Designing a Minibinder Against FlgN, One Variant at a Time

Our target today is the flagellar protein FlgN from Alcaligenes, possibly one domain of a longer protein. FlgN is known as a chaperone that looks after flagellar hook-associated proteins before their export. Here is the chain we work with.

Target, FlgN: MSLQTCLADQRQTLLDFEQLLAEENTLLLRSFEPQELAQITLRKYQLVERIEQQDQARAQLLQARELENNLQGLRYAAEEDELEEELEQLIELSEKVRNASDNNRILVDTFLVDTQQNLDALEAFTGRNTFYDASGKTQNTQSSLSLKV

The binder is a small protein of 73 residues, and this is where it begins.

Starting binder: MNEEIKKKLNSYLKRVSAFIERFEFSYKIAKSSEDDNSLFFIFKDSAKSYKENISKAAILRERIEKLLKELDN

Computed backbone of the complex, before any changes:
């Protein structure tokens, strides 16, 4: 396998990953069923396995040239094969994928914070209803601040 | 009845459980990528963040389960 083929295969995997992360982003911005997120997670697993295999193949190409398995060694190998532009495009794409992944992680964290706040409000309301509301109807007062007094 | 509250809590439980699975998978990958030998070190420094997210989501799951049990009396 040539370095050119290896870099091209890695580029395609990152393009697939970028598209999957865009699908996840859209899903996270709307109401979704849990199995929809689980299916995206399974597809991410397949893409990460491809990345790991491609990283290993690249490491073998660098080792065969007695180069360090790091970005410096890869830049040197790419220069030898006149693949500098392809490598820079790949690095730029990998940064886009990282940013998309981190953005989606932050969206999920935002939902966790929102859920925590809703549970805090519910627990405060339930405590009050235990003492004062014998009618049995629970009201969710979303406007109530969950202040511990 | 507390049936609307139970429905909401069960919806949260399902969503939080799905997020735990997402974070656990992502943590595994981020942890395996901590070595500086991957061109695609896109997950390299994320392991701590995913572990923190897993811990937060697990606490929320436990809170939801306790509330559901209390509503069943």
């Amino acid at each position: 396998m040539s370095l050119q083929t290896c870099l091209a295969d890695q580029r395609q995997t990152l393009l697939d990953f970028e598209q999957l992360l865009a699908e996840e982003n859209t899903l996270l911005l709307r109401s979704f069923e849990p199995q929809e997120l689980a299916q995206i997670t399974l597809r991410k697993y397949q893409l990460v396995e491809r990345i790991e295999q491609q990283d290993q193949a690249r490491a073998q190409l660098l080792q065969a040239r007695e180069l360090e398995n790091n970005l410096q060694g890869l830049r040197y190998a790419a220069e030898e094969d006149e693949l500098e532009e392809e490598l820079e495009q790949l690095i730029e794409l990998s940064e886009k994928v990282r940013n998309a992944s981190d953005n989606n992680r932050i969206l999920v964290d935002t939902f966790l914070v929102d859920t925590q706040q809703n549970l805090d409000a519910l627990e405060a309301f339930t405590g009050r209803n235990t003492f004062y509301d014998a009618s049995g109807k629970t009201q969710n007062t979303q406007s109530s601040l969950s202040l511990k007094v | 009845m507390n049936e609307e509250i139970k429905k909401k809590l069960n919806s949260y439980l399902k969503r939080v459980s799905a997020f735990i699975e997402r974070f656990e998978f992502s943590y595994k990958i981020a942890k395996s990528s901590e070595d500086d030998n991957s061109l695609f070190f896109i997950f390299k420094d994320s392991a701590k963040s995913y572990k923190e997210n897993i811990s937060k989501a697990a606490i929320l799951r436990e809170r939801i389960e306790k509330l559901l049990k209390e509503l069943d009396n």

Every structure and every effect on binding in this talk is a structure prediction model's presumably reasonable guess, not a measured result.

The target site is mostly helical, and it mixes two kinds of surface. There are greasy patches, built from residues such as L37, V48, V108, L112, L119 and L122, with the aromatic rings of F17, F32 and F111 among them. Around these sit charges: E24, E52, D55, D109, D120 and E123 are acidic, while K44, R58, R98 and R105 are basic.

The binder answers with two helices and the loop between them. Helix 1 lays I5, L9, Y12, F19, F23, F25 and I29 along the target. The loop brings L39, F40, I42 and F43. Helix 2 adds Y50, A57, L60 and I64, with K56 and R63 making salt bridges to target acids.

From here, each variant is built on the working design, meaning the best one so far. I name the mutations and what the old residues do, so you can make your own guess before I give the outcome.

1. The first variant carries three mutations: L9P in helix 1, F43V in the loop and L67V in helix 2. In the working design, binder L9 rests on target L122, F43 on F17, and L67 on E123. There is reason to expect that the trio makes binding to the target weaker, so the working design stays as it is. P9 still reaches L122, V43 turns to V48, and V67 touches both L122 and E123. Elsewhere, binder K56 loses its salt bridge with D109, and S49 and A57 lose their contacts. Proline is a poor fit inside a helix, which may contribute, but the three changes are not separated.

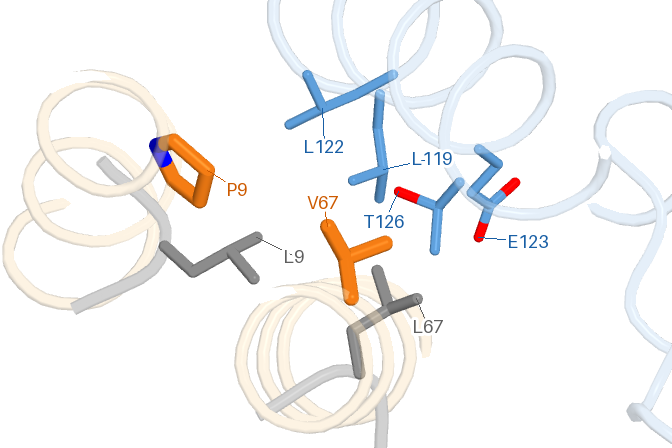
Close-up of L9P and L67V near target residues L119, L122, E123 and T126, with the old side chains in gray, the new ones in orange and the target's residues in blue. These views use one predicted model apiece and draw its polar contacts as dashes; only those that persist from model to model count as bonds in the text.

2. Next come I5E and R22K in helix 1, with F43M in the loop. I5 sits on target L122, and F43 on F17. R22 has a salt bridge with E24 and lies against L37 and V108, with the like-charged K44 close by. What this trio does to predicted binding is leave it about as it was, and the working design is kept. E5 has only a marginal contact with L122, and M43 just grazes S101. K22 keeps the salt bridge with E24 and the contact with L37, but not the one with V108. Lysine carries the same positive charge as arginine, which may be why this position takes the swap quietly.

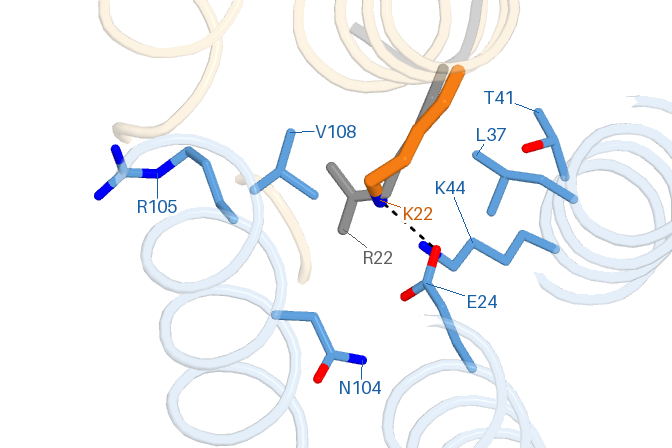
Close-up of R22K near target residues E24, L37, T41, K44, N104, R105 and V108.

3. This variant combines F43L in the loop with Y50W and R63E in helix 2. F43 touches target F17, and Y50 lies on R105. R63 rests on L119 and forms salt bridges with D120 and E123. Model output for the three together: impaired binding to the target. The working design does not change. L43 moves to V48, and W50 has only light contact with K44 and R105. E63 gains a hydrogen bond to Q116 and stays on L119, but now sits near D120 and E123 with the same charge as both. That repulsion is a plausible part of the loss, though the other two mutations could share in it.

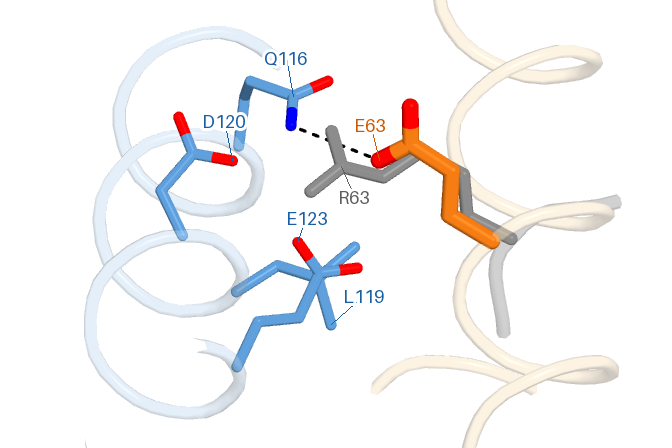
Close-up of R63E near target residues Q116, L119, D120 and E123.

4. Two mutations here, I5L in helix 1 and L60F in helix 2. I5 sits on target L122, while L60 covers L112, T115 and Q116. This pair, when placed in the working design, unfavorably shifts predicted binding to the target, and it is set aside. Yet L5 keeps L122, and F60 keeps all three of its old neighbors and adds L119. The contact list therefore doesn't explain the drop. The larger ring at 60 may be harder to accommodate, but that is only a guess, and the pair is not split.

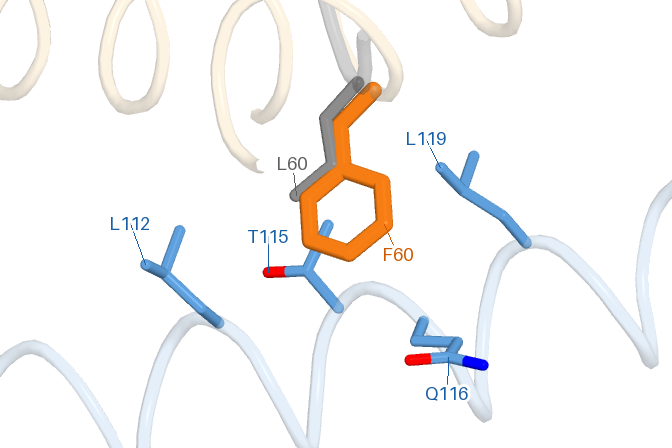
Close-up of L60F near target residues L112, T115, Q116 and L119.

5. Now Y12N in helix 1, I42W in the loop and S49M at the start of helix 2. Y12 touches target T115 and N118 and has a hydrogen bond to N118. I42 lies on V97 and R98, and S49 on R105. There is reason to expect that this trio makes binding neither stronger nor weaker, so the working design carries on. N12 gives up both old neighbors and has only a faint contact with V149. W42 spreads over L14, S94, V97 and R98, while M49 remains on R105. The broader contact from the large tryptophan may offset what is lost at 12, but the variant can't confirm that.

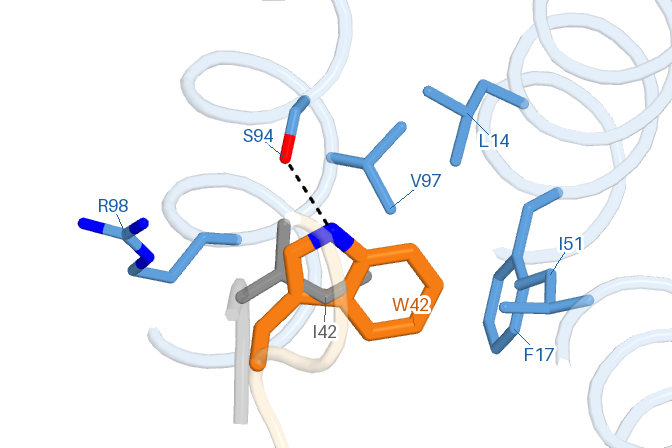
Close-up of I42W near target residues L14, F17, I51, S94, V97 and R98.

6. This one pairs F19L with S32G, both in helix 1. F19 sits among target F32, L37, V108 and F111, and S32 has a slight contact with E52. What the pair does to predicted binding is leave it much as is, and the working design stands. L19 holds on to all four neighbors, while G32 has no lasting contact with the target. Leucine is smaller than phenylalanine but still greasy, which probably suits this greasy pocket well enough.

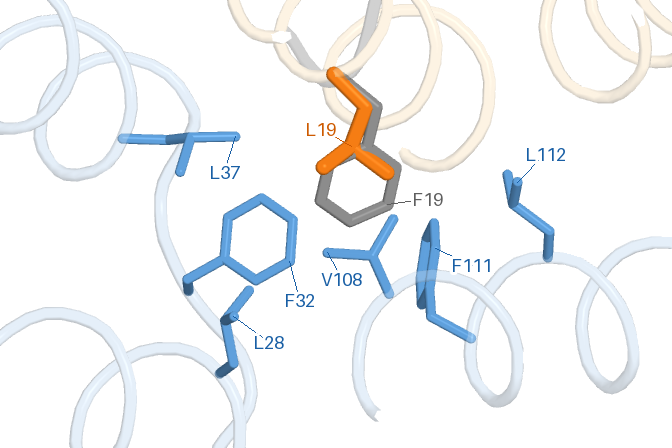
Close-up of F19L near target residues L28, F32, L37, V108, F111 and L112.

7. Position 19 comes back, this time as F19Y, together with I5H and V16I, all in helix 1. F19 touches target F32, L37, V108 and F111. I5 rests on L122, and V16 lightly meets L112 and T115. Model output for this trio: essentially unaltered binding to the target. Nothing is carried forward. Y19 keeps the same four neighbors, H5 stays on L122, and I16 adds a light touch on F111. Binder N53 also gains a hydrogen bond to D109. Tyrosine retains the aromatic ring, so the hydrophobic contact at 19 likely survives the added hydroxyl.

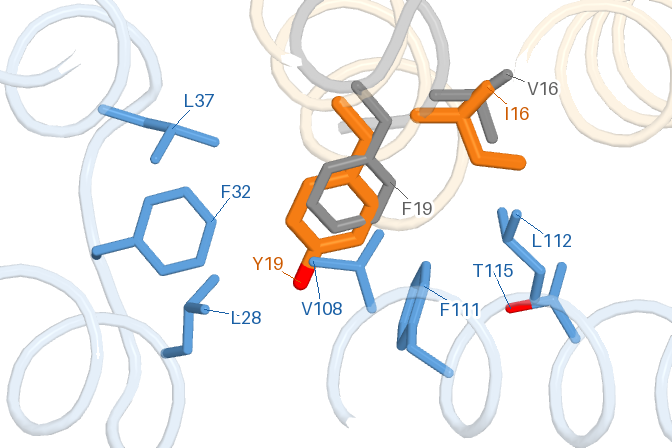
Close-up of F19Y and V16I near target residues L28, F32, L37, V108, F111, L112 and T115.

8. We move to helix 2 for N53D and I54L. N53 lightly meets target R105, D109 and L112, whereas I54 has no steady contact with the target. The pair, when placed in the working design, leaves predicted binding about where it was, and the working design is unchanged. D53 forms a salt bridge with R105 but also sits close to D109, another acid. L54 remains out of contact. An attraction and a repulsion at the same spot may roughly cancel.

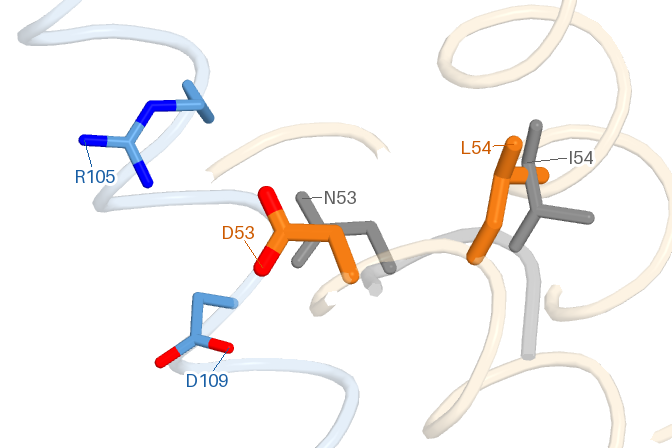
Close-up of N53D and I54L near target residues R105 and D109.

9. Here are R15F and R22Y, both in helix 1. R15 has only slight contact with target F32, P34 and F111. R22 has its salt bridge with E24, leans on L37 and V108, and lies near K44. There is reason to expect that this pair makes binding to the target stronger. Both mutations are carried forward, and the working design now has F15 and Y22. F15 settles on F32, E33 and P34. Y22 swaps the salt bridge for a hydrogen bond to E24, keeps L37 and V108, and no longer puts a positive charge beside K44. More aromatic contact with a partly greasy surface is a reasonable explanation, but the two mutations arrive together and neither can claim the gain.

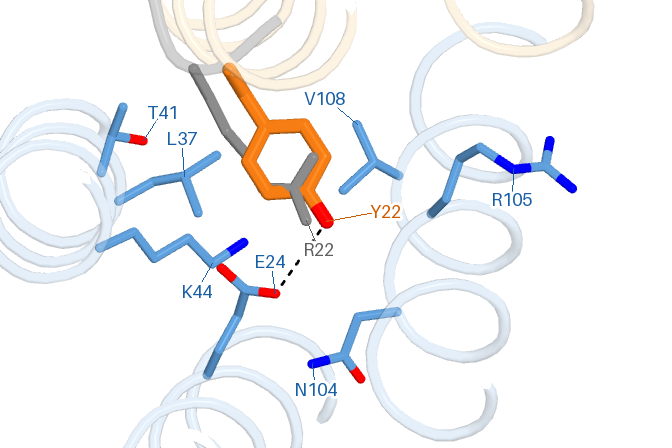
Close-up of R22Y near target residues E24, L37, T41, K44, N104, R105 and V108.

10. On that new working design, the loop receives S38W, F43I and D45G. S38 has a hydrogen bond to target D55, F43 touches F17, and D45 has no steady contact. What this trio does to predicted binding is strengthen it, so all three mutations join the working design. W38 lies against I51 and E52, I43 has slight contact with R98 and S101, and G45 stays clear of the target. The backbones of binder F25, F41 and I42 gain hydrogen bonds to Y45, S94 and S101. Y22 leaves E24 and L37, and its side chain now bonds to the backbone of R105. A broad tryptophan covering more surface than a serine may help, though the variant doesn't isolate it.

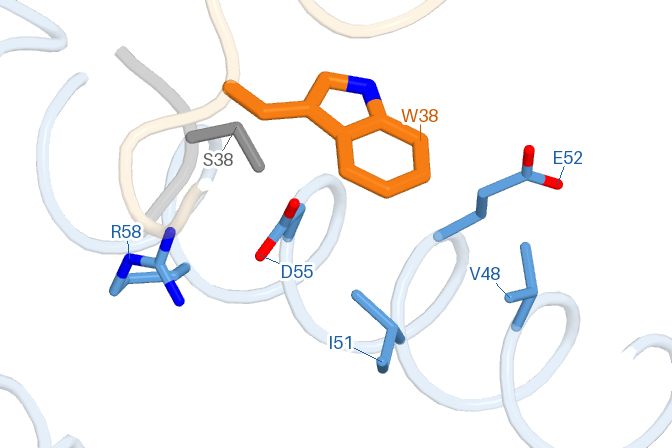
Close-up of S38W near target residues V48, I51, E52, D55 and R58.

11. Next, F15K in helix 1 with Y50W and N53S in helix 2. F15 rests on target F32 and P34, Y50 on R105, and N53 has a hydrogen bond to D109. Model output for this trio: impaired binding to the target. The working design is retained. K15 only brushes F111, while W50 stays on R105 and S53 keeps the bond to D109. The binder also shifts its placement, and Y22 turns from R105 back to E24. Trading a greasy ring for a charged chain beside F32 and P34 is a likely contributor, with Y50W not ruled out.

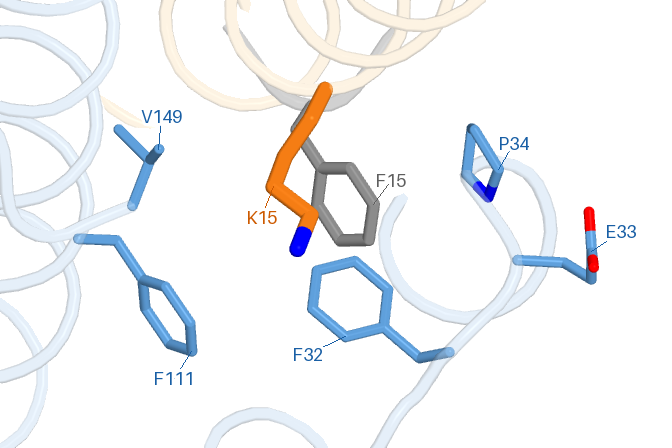
Close-up of F15K near target residues F32, E33, P34, F111 and V149.

12. Three mutations in helix 1: K8F, Y12T and F25V. K8 has no steady contact with the target. Y12 lies on T115 and N118. F25 reaches F17, K44, Y45 and V48, and its backbone bonds to Y45. This trio, when placed in the working design, leaves predicted binding roughly where it was, and nothing is adopted. F8 finds L122, T12 only skims T115, and V25 touches T41, K44 and Y45. Y22 again trades R105 for E24, and the backbone bond from F41 to S94 disappears. The new greasy contact at 8 may make up for smaller side chains at 12 and 25.

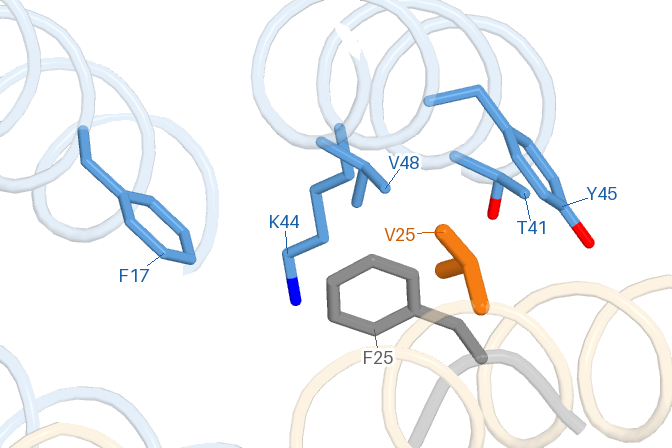
Close-up of F25V near target residues F17, T41, K44, Y45 and V48.

13. Helix 2 again, with N53S and K56F. N53 has its hydrogen bond to target D109, and K56 has no steady contact in this working design. There is reason to expect that the pair makes binding neither stronger nor weaker, so the working design holds. S53 loses the bond and has only weak contact with R105, D109 and L112. F56 lies on L112 and Q116. Again, a new hydrophobic contact may balance a lost polar one.

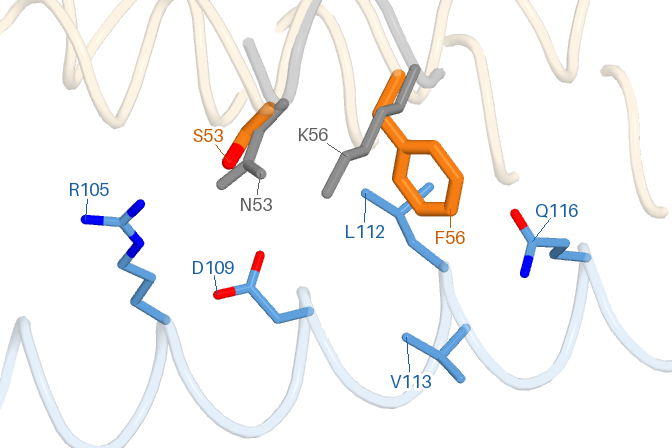
Close-up of N53S and K56F near target residues R105, D109, L112, V113 and Q116.

14. This variant has K8Y in helix 1 and F40L in the loop. K8 has no steady target contact, while F40 is well buried among Q10, R58, L90, I91 and S94. What the pair does to predicted binding is weaken it, and the working design remains. Y8 still finds no steady partner, and L40 loses every one of the five. Leucine is smaller and lacks the ring, so it may fill this pocket less well. With Y8 out of contact, F40L is the natural suspect, though not a proven one.

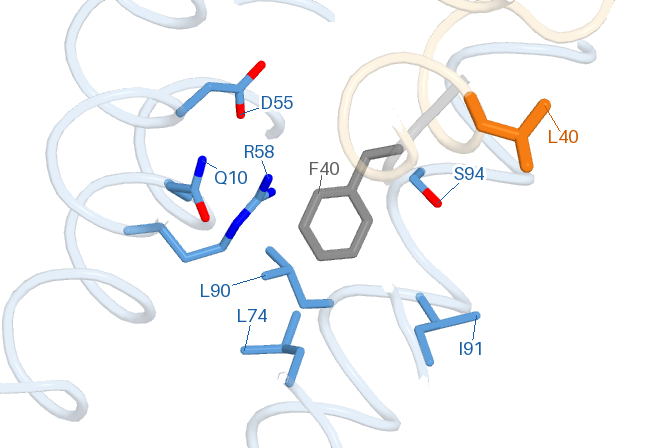
Close-up of F40L near target residues Q10, D55, R58, L74, L90, I91 and S94.

15. F25V returns, now with S46P in the loop. F25 touches target F17, K44, Y45 and V48 and bonds to Y45 through its backbone. S46 has no steady contact. Model output for the pair: impaired binding to the target. The working design is kept. V25 has the same neighbors as before, T41, K44 and Y45, and P46 lightly meets D102 and R105. Since F25V also appears in variant 12 without a net loss, proline's stiffness in the loop may matter here, but the contacts do not settle it.

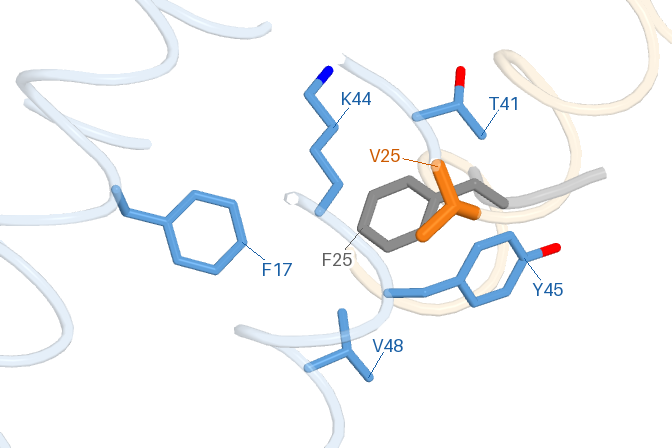
Close-up of F25V near target residues F17, T41, K44, Y45 and V48.

16. Now Y12M and F19D in helix 1, with L60K in helix 2. Y12 lies on target T115 and N118. F19 sits among L37, V108, F111 and L112, and L60 covers T115, Q116 and L119. This trio, when placed in the working design, shifts predicted binding unfavorably, and by a large margin. It is dropped. M12 finds N118, L119 and L122, but D19 keeps only L112, and K60 keeps only Q116, with a hydrogen bond. Two charged side chains replacing greasy ones in greasy surroundings is the likely reason, without telling us which costs more.

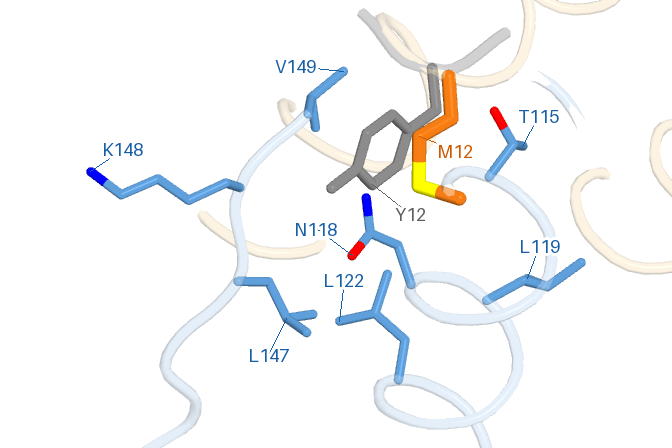
Close-up of Y12M near target residues T115, N118, L119, L122, L147, K148 and V149.

17. Here we have K8A in helix 1, with A57G and R63K in helix 2. K8 has no steady contact, and A57 touches target L112. R63 rests on L119 and forms salt bridges with D120 and E123. There is reason to expect that this trio makes binding neither stronger nor weaker, and the working design is unchanged. A8 meets L147, and G57 has a fainter contact with L112. K63 keeps both salt bridges. The preserved positive charge at 63 is probably why that swap is tolerated.

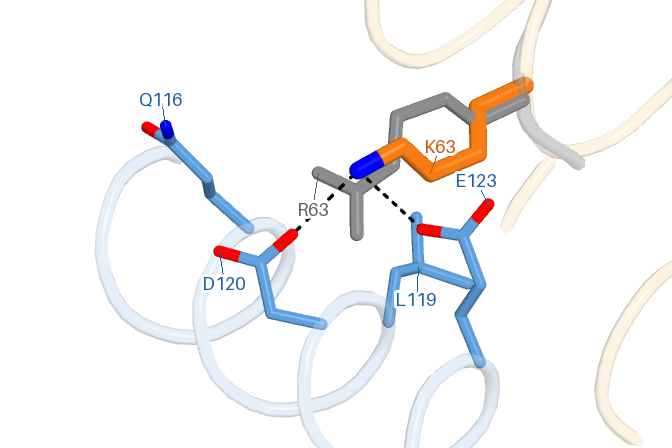
Close-up of R63K near target residues Q116, L119, D120 and E123.

18. This variant joins Y22L in helix 1 to R63Y in helix 2. The side chain of Y22 bonds to the backbone of target R105 and also lies on V108. R63 has L119 and its two salt bridges. What the pair does to predicted binding is weaken it, severely, so the working design stays. L22 is left with K44 alone. Y63 touches Q116, L119 and E123 and has hydrogen bonds to D120 and E123, but no positive charge. The binder shifts on the target as well. Losing polar ability at 22 and charge at 63 may both hurt, and the pair leaves their shares unknown.

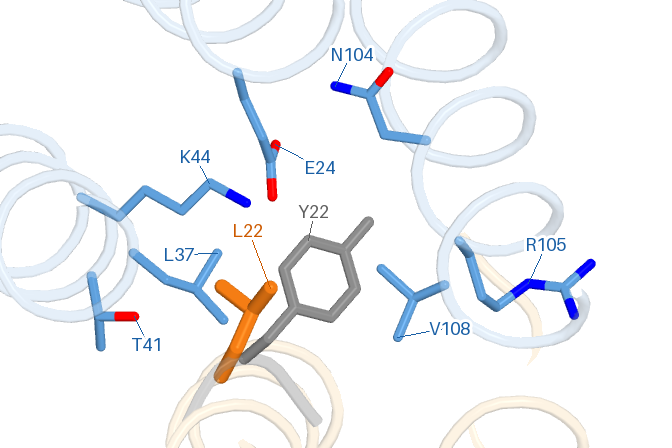
Close-up of Y22L near target residues E24, L37, T41, K44, N104, R105 and V108.

19. F15A in helix 1 goes with F41Q in the loop. F15 rests on target F32 and P34, and F41 bonds to S94 through its backbone. Model output for the pair: badly impaired binding to the target. The working design is kept. A15 touches only F111, Q41 has no steady contact, and the binder again changes its placement. Alanine offers far less greasy surface than phenylalanine, a probable factor. The backbone bond at 41 is a weaker suspect, because variant 12 loses it too without a net penalty.

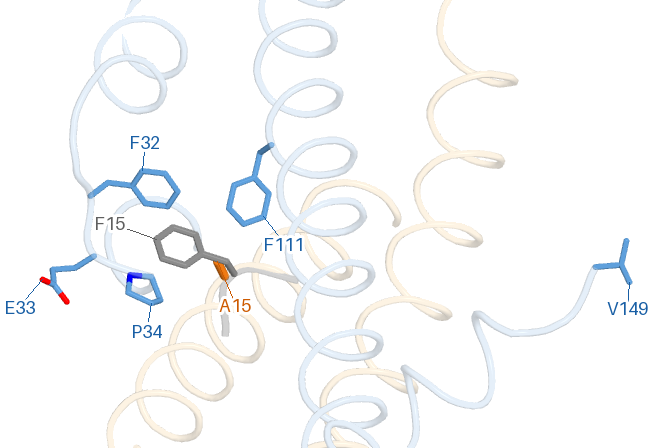
Close-up of F15A near target residues F32, E33, P34, F111 and V149.

That was the last variant, so the overall best is the design from variant 10. It carries R15F, R22Y, S38W, F43I and D45G, and its predicted binding is far better than that of the starting binder.

Final binder: MNEEIKKKLNSYLKFVSAFIEYFEFSYKIAKSSEDDNWLFFIIKGSAKSYKENISKAAILRERIEKLLKELDN

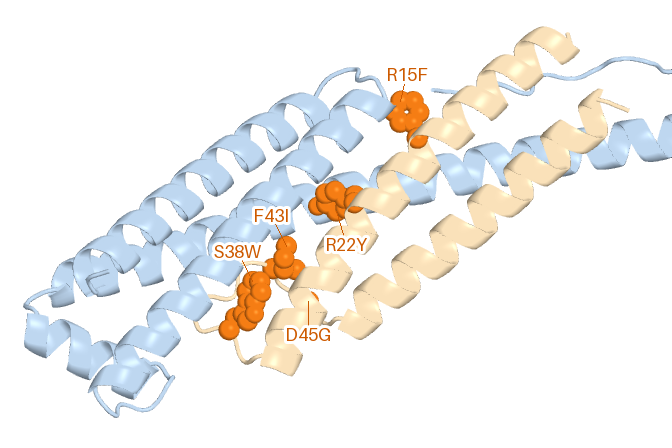
The whole final complex, with the target in pale blue, the binder in pale orange and the side chains that differ from the start as orange spheres.

So what does this target want from a binder, as far as the predictions go? Along helix 1, they favor a greasy side chain at 19, facing L37, V108, F111 and L112. Phenylalanine, leucine and tyrosine all seem to serve, while aspartate appears only in a variant that fails badly. At 15, they favor phenylalanine against F32 and P34; lysine and alanine both come with losses, though always in company. At 22, tyrosine belongs to the first improvement and leucine to a severe loss, so a side chain that is both aromatic and polar looks like a sound choice.

In the loop, the predictions favor phenylalanine at 40, in the pocket formed by Q10, R58, L90, I91 and S94, and tryptophan at 38, over I51 and E52. Both readings come from combined mutations. In helix 2, the clearest pattern is at 63, beside D120 and E123: lysine is tolerated in place of arginine, while glutamate and tyrosine both appear in losing variants. Leucine is the safe choice at 60, since phenylalanine and lysine there both accompany losses.

Other positions look forgiving. Residue 12 can lose its tyrosine, and residue 5 can even become glutamate, without a predicted net cost in the variants that test them. Position 43 gives no clear preference.

What to avoid, then, is charge pushed into the greasy patches, negative charge beside D120 and E123, and proline placed casually in helix 1 or the loop, where both trials of it go badly. And don't simply count contacts: variant 4 keeps all of its listed contacts at the mutated positions and still falls behind.